# Designing a minibinder against a HicA family toxin

The target is a bacterial HicA family toxin from a type II toxin-antitoxin system.

Target sequence: MGSYEKIWQKIIDGNSDANIDFEDICKLLQKIGFEMRVKGSHHIFRMDGVEERINVQKDGAKAKPYQVRQIRKVLILNKLKEKL

Starting binder sequence: MTREEYYEMFMSIEDSSDFLDLLKELYGDGFISEDEAGELIFAYVNHLKVSDDEAVELYDGFEEFAKWHKANQ

Folding the sequences together gives this model.
Amino acid sequence: MGSYEKIWQKIIDGNSDANIDFEDICKLLQKIGFEMRVKGSHHIFRMDGVEERINVQKDGAKAKPYQVRQIRKVLILNKLKEKL
Amino acid sequence: MTREEYYEMFMSIEDSSDFLDLLKELYGDGFISEDEAGELIFAYVNHLKVSDDEAVELYDGFEEFAKWHKANQ
């Protein structure tokens, strides 16, 4: 399983929401096709064809669990696995 | 209130500063968790299609309050 597929699976499984690295989220979202903008500590992700905007804050090495859950919802609702 | 009733109440607020004030109040009083507050901000910013600047202000405003609240427990 490739590194992006491992990050994807970790997010989708929902068993590691407190243990997802911020950098891994950013890498995955950009690999899928999101464009990233930085405003202070915020990393804002947008992609043509995806209505939802994703906002992730860098707070140490990890993302907050609620951010991971929001990202998981966006990934599933928009069927973004096919973009890996 | 049920989770759906909180959601509907928050999504009906047109002024983002009023949204944030209520969010802080309910979080500070223990009616919603930090995770629930984060989900409400996400839903609000995408439901009302607020600007990137407004979204940042909502997340920052709540995060600053939550940090203060935890430090003062």

All structures and outcomes described here are computed predictions, and none has been checked by experiment.

## Design 1

What does S51D do to the starting binder, which serves as the first parent?

Predicted affinity is essentially unchanged, and the parent stays. The binder's S51, in the loop between helices 3 and 4, makes a backbone hydrogen bond to target R53, whereas aspartate only grazes that arginine. The bond may matter little, or a negative charge near R53 may offset its loss.

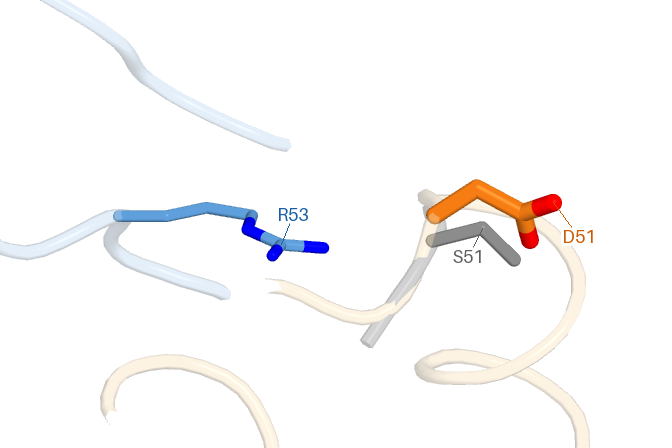
S51D beside target R53, with the old side chain in gray, the new one in orange and the target in blue. Each close-up shows one of several predicted models, with close polar atoms joined by dashes; some don't hold up in repeat predictions, and the text doesn't count them.

## Design 2

How does F42M+D52Q+Y59R+D60S compare with the parent?

It is expected to be a much weaker binder. In the parent, F42 rests against target E52 and Q70, D52 forms salt bridges with target R46 and R53, and Y59 and D60 both meet target H42. The variant cannot be placed reliably, but removing two aromatic rings and two acids plausibly costs both packing and charge pairing.

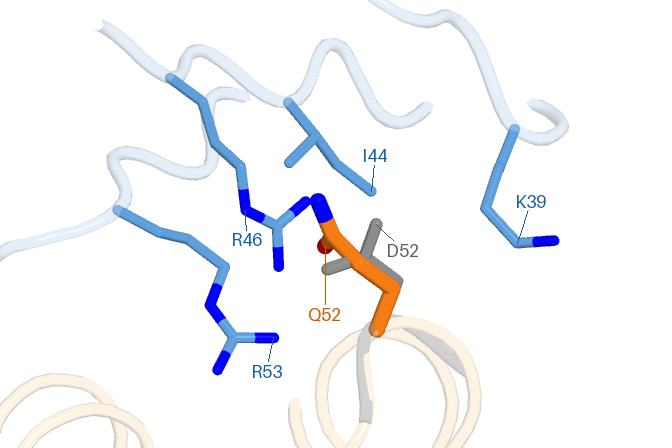
D52Q laid onto the parent's pose, with target K39, I44, R46 and R53.

## Design 3

What follows from E39Q+F42L+Y59R+E63K?

Predicted affinity decreases sharply. The parent's E39 and E63 pair with target R69 and K64, respectively. These changes neutralize one acid, reverse the other and remove the rings at binder positions 42 and 59. No dependable pose emerges, though a more positive binder probably suits this basic surface poorly.

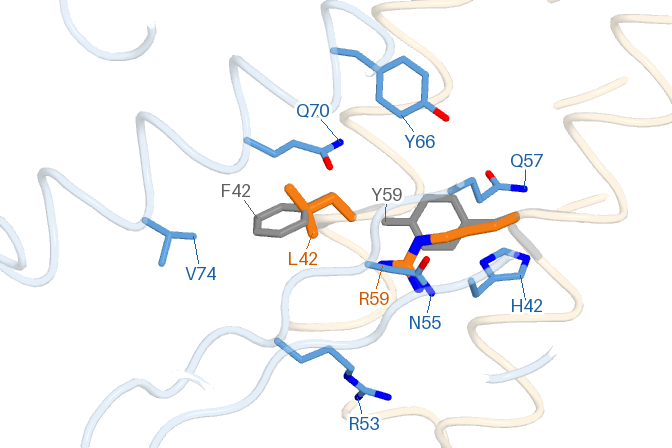
Y59R and F42L laid onto the parent's pose, among target residues including H42, N55, Q70 and V74.

## Design 4

How does the binder fare with D35L+K49R+D52E+Y59W?

The combination is predicted to weaken binding. Leucine cannot keep the salt bridge from binder D35 to target R69. The other changes preserve charge or aromatic character but enlarge the side chain, which may disturb the fit of position 52 near target I44 or position 59 near target H42. The new contacts are uncertain, and no single change can be blamed.

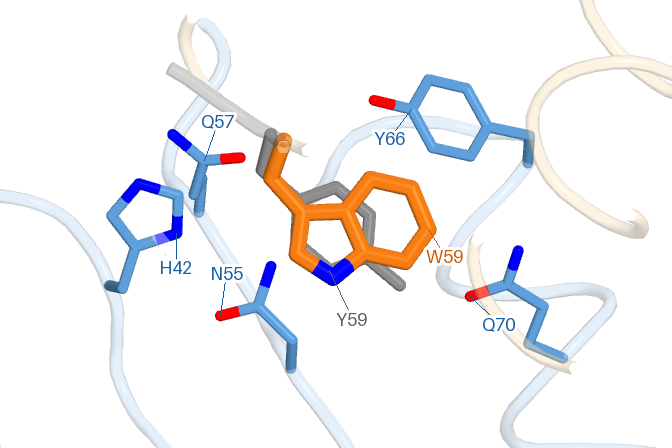
Y59W with target H42, N55, Q57, Y66 and Q70.

## Design 5

What is the effect of N46R+S51M?

The pair is computed to be highly unfavorable. The parent's N46, on helix 3, lies against target E52 and hydrogen-bonds to the backbone of target R53. A long arginine is unlikely to reproduce that short amide's geometry. The variant's position is unresolved, however, and methionine in the loop may also contribute.

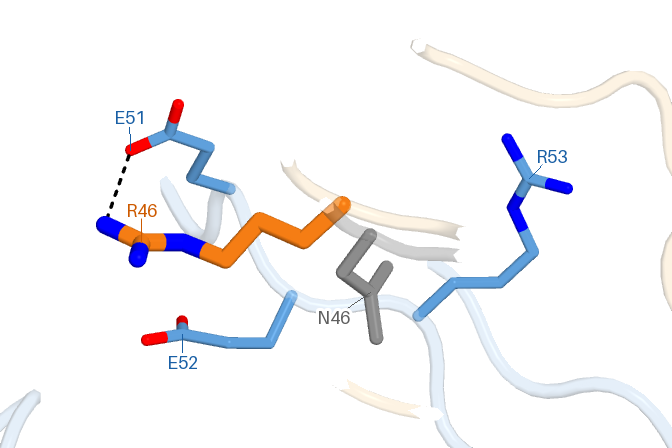
N46R beside target E51, E52 and R53.

## Design 6

What happens with S51Y alone?

It is predicted to destabilize the complex. Serine's backbone hydrogen bond to target R53 is at stake again, and no trustworthy pose shows what tyrosine does instead. Since aspartate is tolerated without that bond, the ring's bulk is a likelier cause than the bond itself.

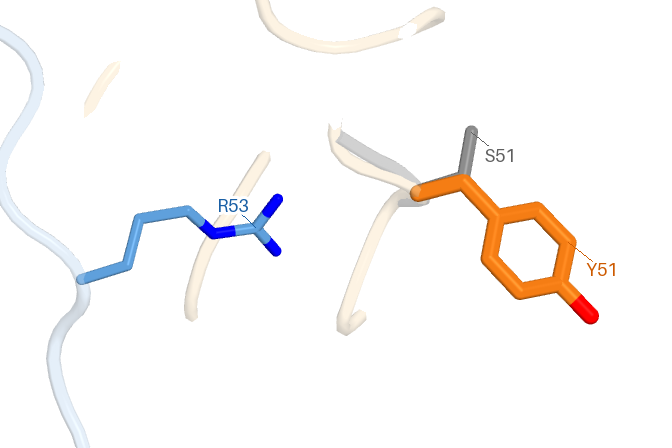
S51Y next to target R53.

## Design 7

Where does D35Y+K49V+D52S+E63R stand against the parent?

This design is expected to be a far weaker binder. It removes the acids that pair with target R69 (binder D35), target R46 and R53 (binder D52), and target K64 (binder E63). Binder K49 has only glancing contacts to lose. Poorer charge matching is a reasonable inference, although the new arrangement is uncertain.

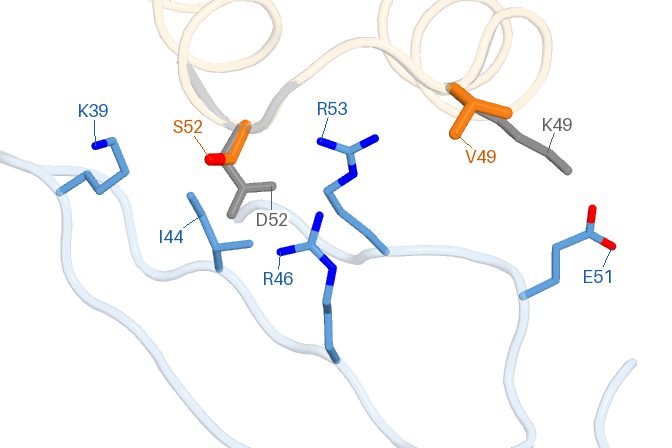
D52S and K49V laid onto the parent's pose, with target K39, I44, R46, E51 and R53.

## Design 8

How does V45L+K49I affect the complex?

Predicted affinity decreases. In the parent, V45 makes a backbone hydrogen bond to target R53, and K49 brushes target E51 and R53. Leucine might crowd the arginine, while isoleucine removes a positive charge near the glutamate. Without a reliable pose, the contacts cannot settle the cause.

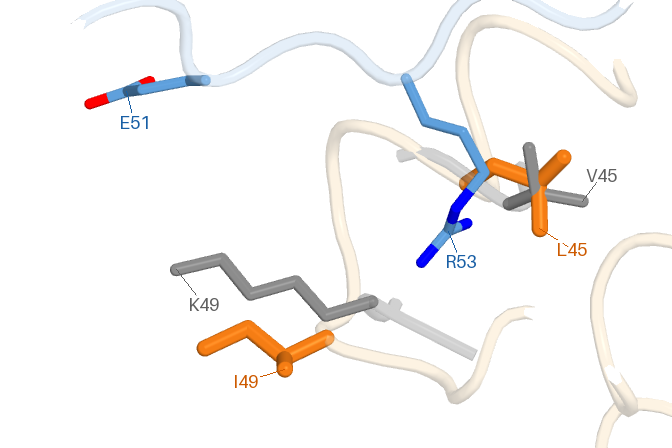
V45L and K49I near target E51 and R53.

## Design 9

What comes of S51T+D52S?

These changes are predicted to weaken binding greatly. Binder D52, early in helix 4, sits against target I44 and pairs with target R46 and R53, and a neutral serine cannot form those salt bridges. That seems the likelier cost, but the variant has no clear placement and threonine's share is unknown.

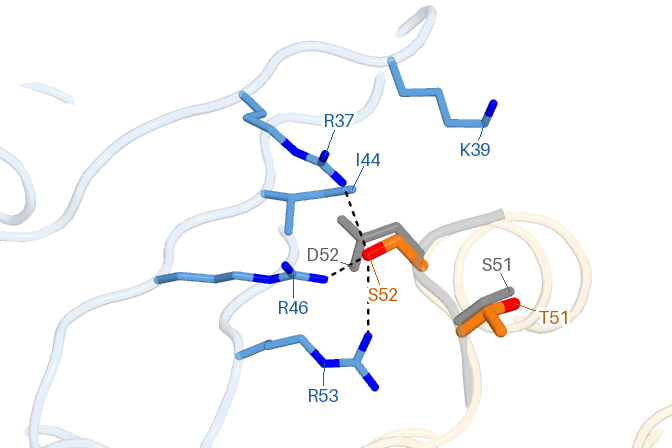
D52S and S51T with target R37, K39, I44, R46 and R53.

## Design 10

What does G38V+A55K do?

It is predicted to destabilize the complex severely. The parent's G38 makes a backbone hydrogen bond to target Q70, and its A55 lightly contacts target R53. Lysine could repel that arginine, and branched valine could fit awkwardly in helix 3. Both ideas are tentative because the bound geometry is unresolved.

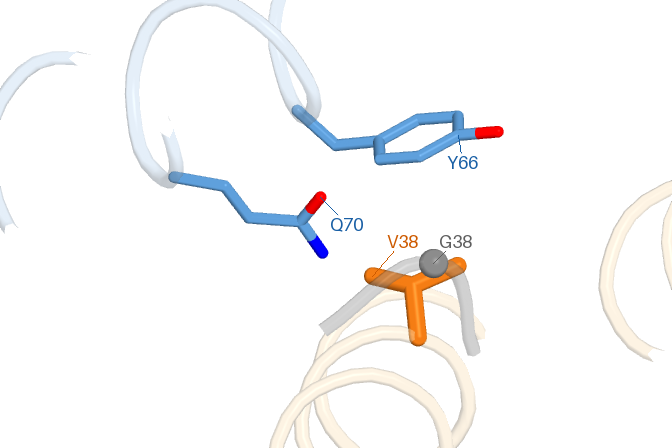
G38V beside target Y66 and Q70.

## Design 11

How does A43E+V45A compare with the parent?

It is expected to be a stronger binder and becomes the new parent. Binder A43 has no lasting target contact, whereas glutamate reaches from helix 3 to form a salt bridge with target K73. Alanine at position 45 only skims target R53, and the backbone hydrogen bonds to that arginine from binder positions 45 and 51 disappear. The new charge pair may outweigh these losses, though neither change is tested alone.

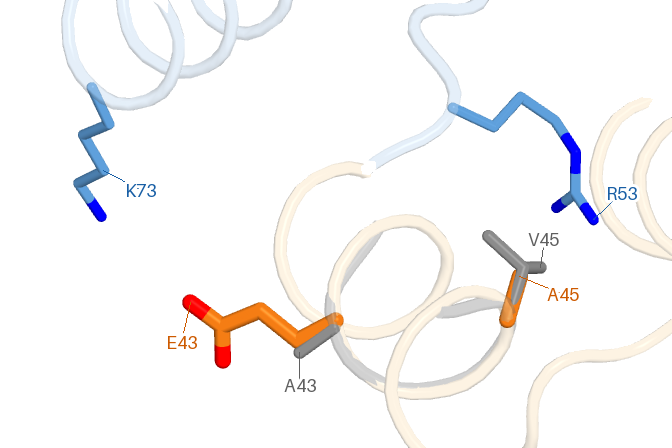
V45A and A43E with target R53 and K73.

## Design 12

What results from G38Y+E39V+V50Y+V56S?

The set is computed to be unfavorable and is not kept. Binder Y38 and V39 both lean on target Y66, Y50 retains the backbone hydrogen bond to target R53, and S56 and Y59 gain hydrogen bonds to target N55. However, position 56 loses its packing with target K39, and target R69 loses its salt bridges from binder D35 and E39. Those losses may exceed the gains.

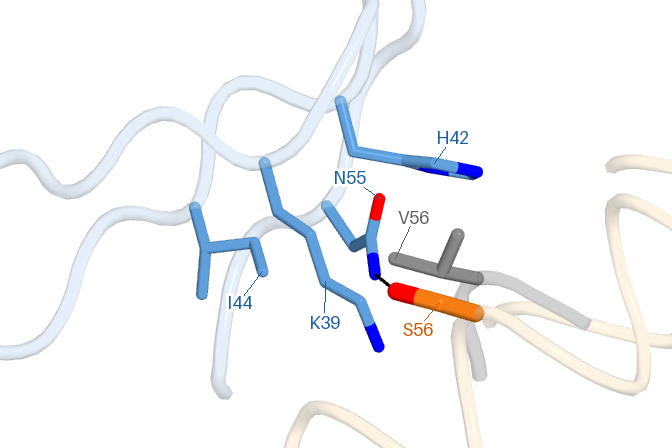
V56S with target K39, H42, I44 and N55.

## Design 13

How does the binder respond to D35P+V56H?

Predicted affinity decreases steeply. Proline removes the acid that pairs with target R69 and may distort helix 3. Histidine puts a larger, polar ring where valine nestles against target K39 and H42. Either could be responsible, and the variant's pose is too uncertain to tell.

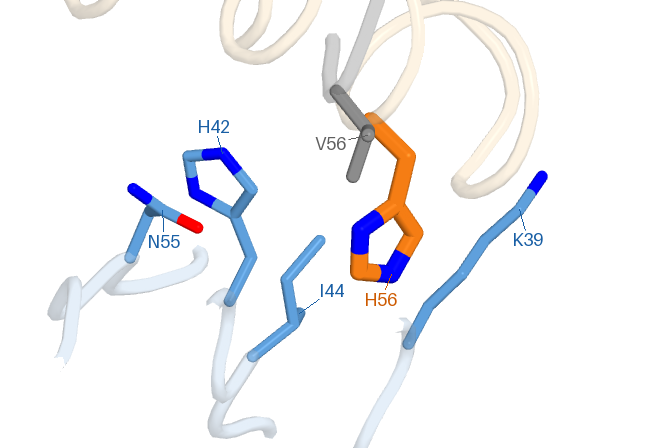
V56H with target K39, H42, I44 and N55.

## Design 14

What does D52Y do by itself?

It is computed to be strongly unfavorable. In this parent, D52 forms salt bridges with target R37, R46 and R53 while touching target I44. Tyrosine's contacts cannot be assigned, but a bulky neutral ring seems a poor substitute for a carboxylate among arginines. This single change isolates the importance of position 52.

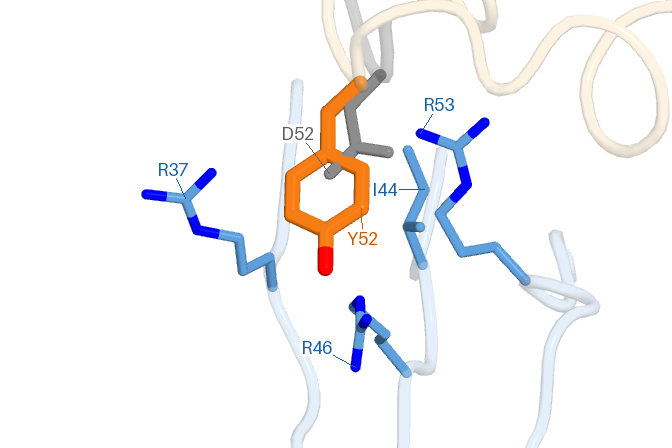
D52Y among target R37, I44, R46 and R53.

## Design 15

What is the effect of G38Y on its own?

Predicted affinity increases greatly, and this design becomes the parent. Glycine scarcely reaches target Y66, whereas tyrosine lies against it and makes a backbone hydrogen bond to target Q70. Binder F42 gains packing with target E52 and V74, and binder E39 switches from target R69 to K73. Binder Y59 loses its packing with target H42, and binder E63 its hydrogen bond to target Q57.

The ring probably covers surface that glycine leaves bare. Design 12 makes the same change in the same parent, so its other changes together appear to mask the benefit.

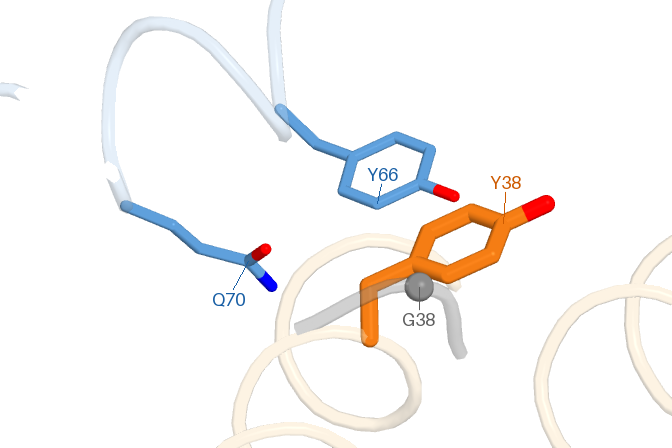
G38Y beside target Y66 and Q70.

## Design 16

How does F42L+A45G fare?

The pair is predicted to weaken binding substantially. The parent's F42 spans target E52, Q70 and V74, but the smaller leucine keeps only Q70. Binder position 45 stays in marginal contact with target R53, though glycine may loosen helix 3. Lost packing and added flexibility could both contribute.

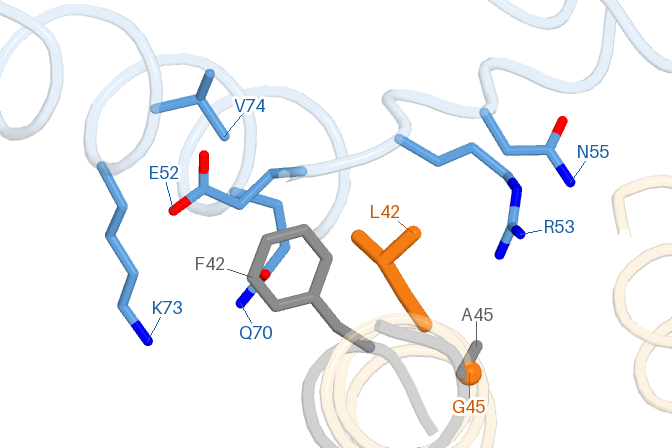
F42L and A45G with target residues including E52, R53, Q70 and V74.

## Design 17

What happens with A45Y+D52W?

This design is expected to be a much weaker binder. Large rings replace an alanine close to target R53 and the aspartate that pairs with target R37, R46 and R53. No credible pose is found. The result echoes D52Y, so it says little about tyrosine at binder position 45.

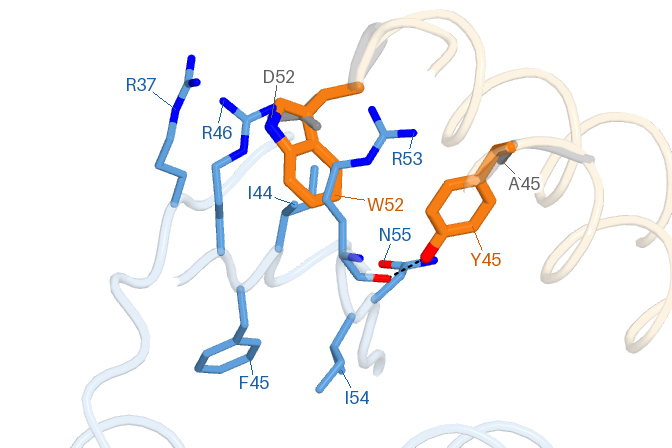
D52W and A45Y with target residues including R37, I44, R46 and R53.

## Design 18

Where does L22T+L48R+A55S+E63N stand against the parent?

It is predicted to stabilize the complex, and all four changes carry forward. On helix 4, position 55 trades packing with target R53 for a serine hydrogen bond to target N55. Position 63 trades a salt bridge with target K64 for a hydrogen bond to target Q57, which binder D60 now bonds to as well. Binder positions 22 and 48 make no persistent target contact before or after. The new polar network is a plausible explanation, but no change is isolated.

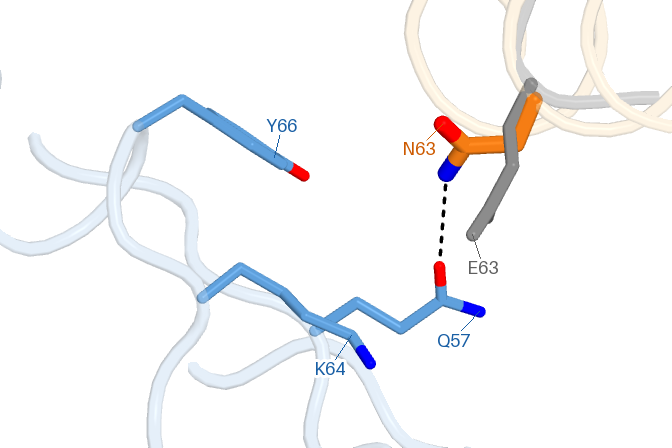
E63N with target Q57, K64 and Y66.

## Design 19

What follows from F42Y?

Predicted affinity decreases, so the parent stays. Tyrosine keeps phenylalanine's contact with target Q70 but loses target E52 and V74. Binder Y38 loses its backbone bond to target Q70, binder N46 its packing with target E52, and binder E39 moves from target K73 back to R69. New packing of binder D35 with target Y66 and binder Y59 with target H42 apparently does not compensate. The added hydroxyl may fit this partly nonpolar site poorly and shift helix 3.

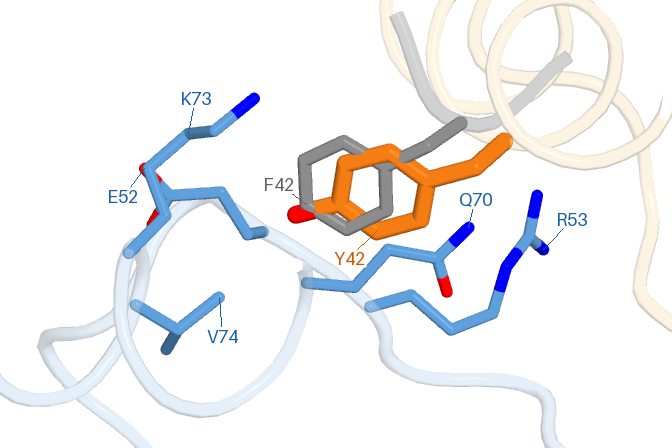
F42Y with target E52, R53, Q70, K73 and V74.

## What this target wants from a binder

Design 18 is the best overall and is expected to be a far stronger binder than the start. It carries L22T+G38Y+A43E+V45A+L48R+A55S+E63N, and its interface is modelled with confidence.

Final sequence: MTREEYYEMFMSIEDSSDFLDTLKELYGDGFISEDEAYELIFEYANHRKVSDDESVELYDGFNEFAKWHKANQ

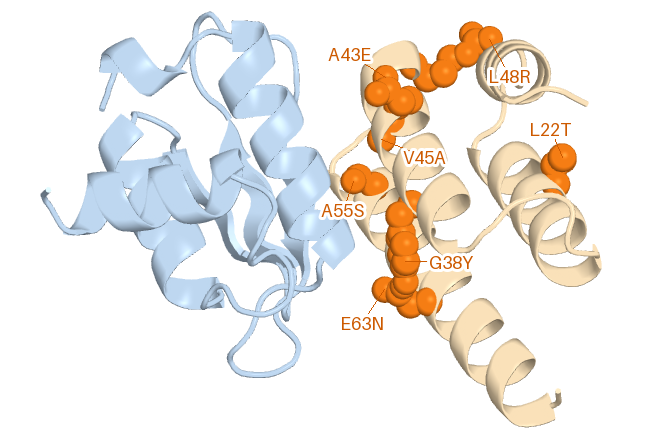
The final complex, with the target in pale blue, the binder in pale orange and side chains that differ from the start as orange spheres.

The predictions favor acids facing the target's basic residues. The clearest case is binder D52, paired with target R46 and R53. Binder D35 meets target R69, binder E39 and E43 meet target K73, and binder D53 meets target K39.

They also favor aromatic packing from helix 3, with tyrosine at position 38 against target Y66 and phenylalanine at 42 against target E52, Q70 and V74. On helix 4, V56 packs with target K39 and H42, and Y59 with target N55 and Y66. Compact polar side chains supply hydrogen bonds: binder N46 to the backbone of target R53, S55 to target N55, and D60 and N63 to target Q57. Evidence for the helix 4 packing and these hydrogen bonds comes only from combined changes.

The predictions disfavor replacing binder D52, stripping several acids at once, swapping F42 even for tyrosine, and placing a large ring at position 51. More tentatively, they favor alanine at position 45 and a small residue at 55, both close to target R53.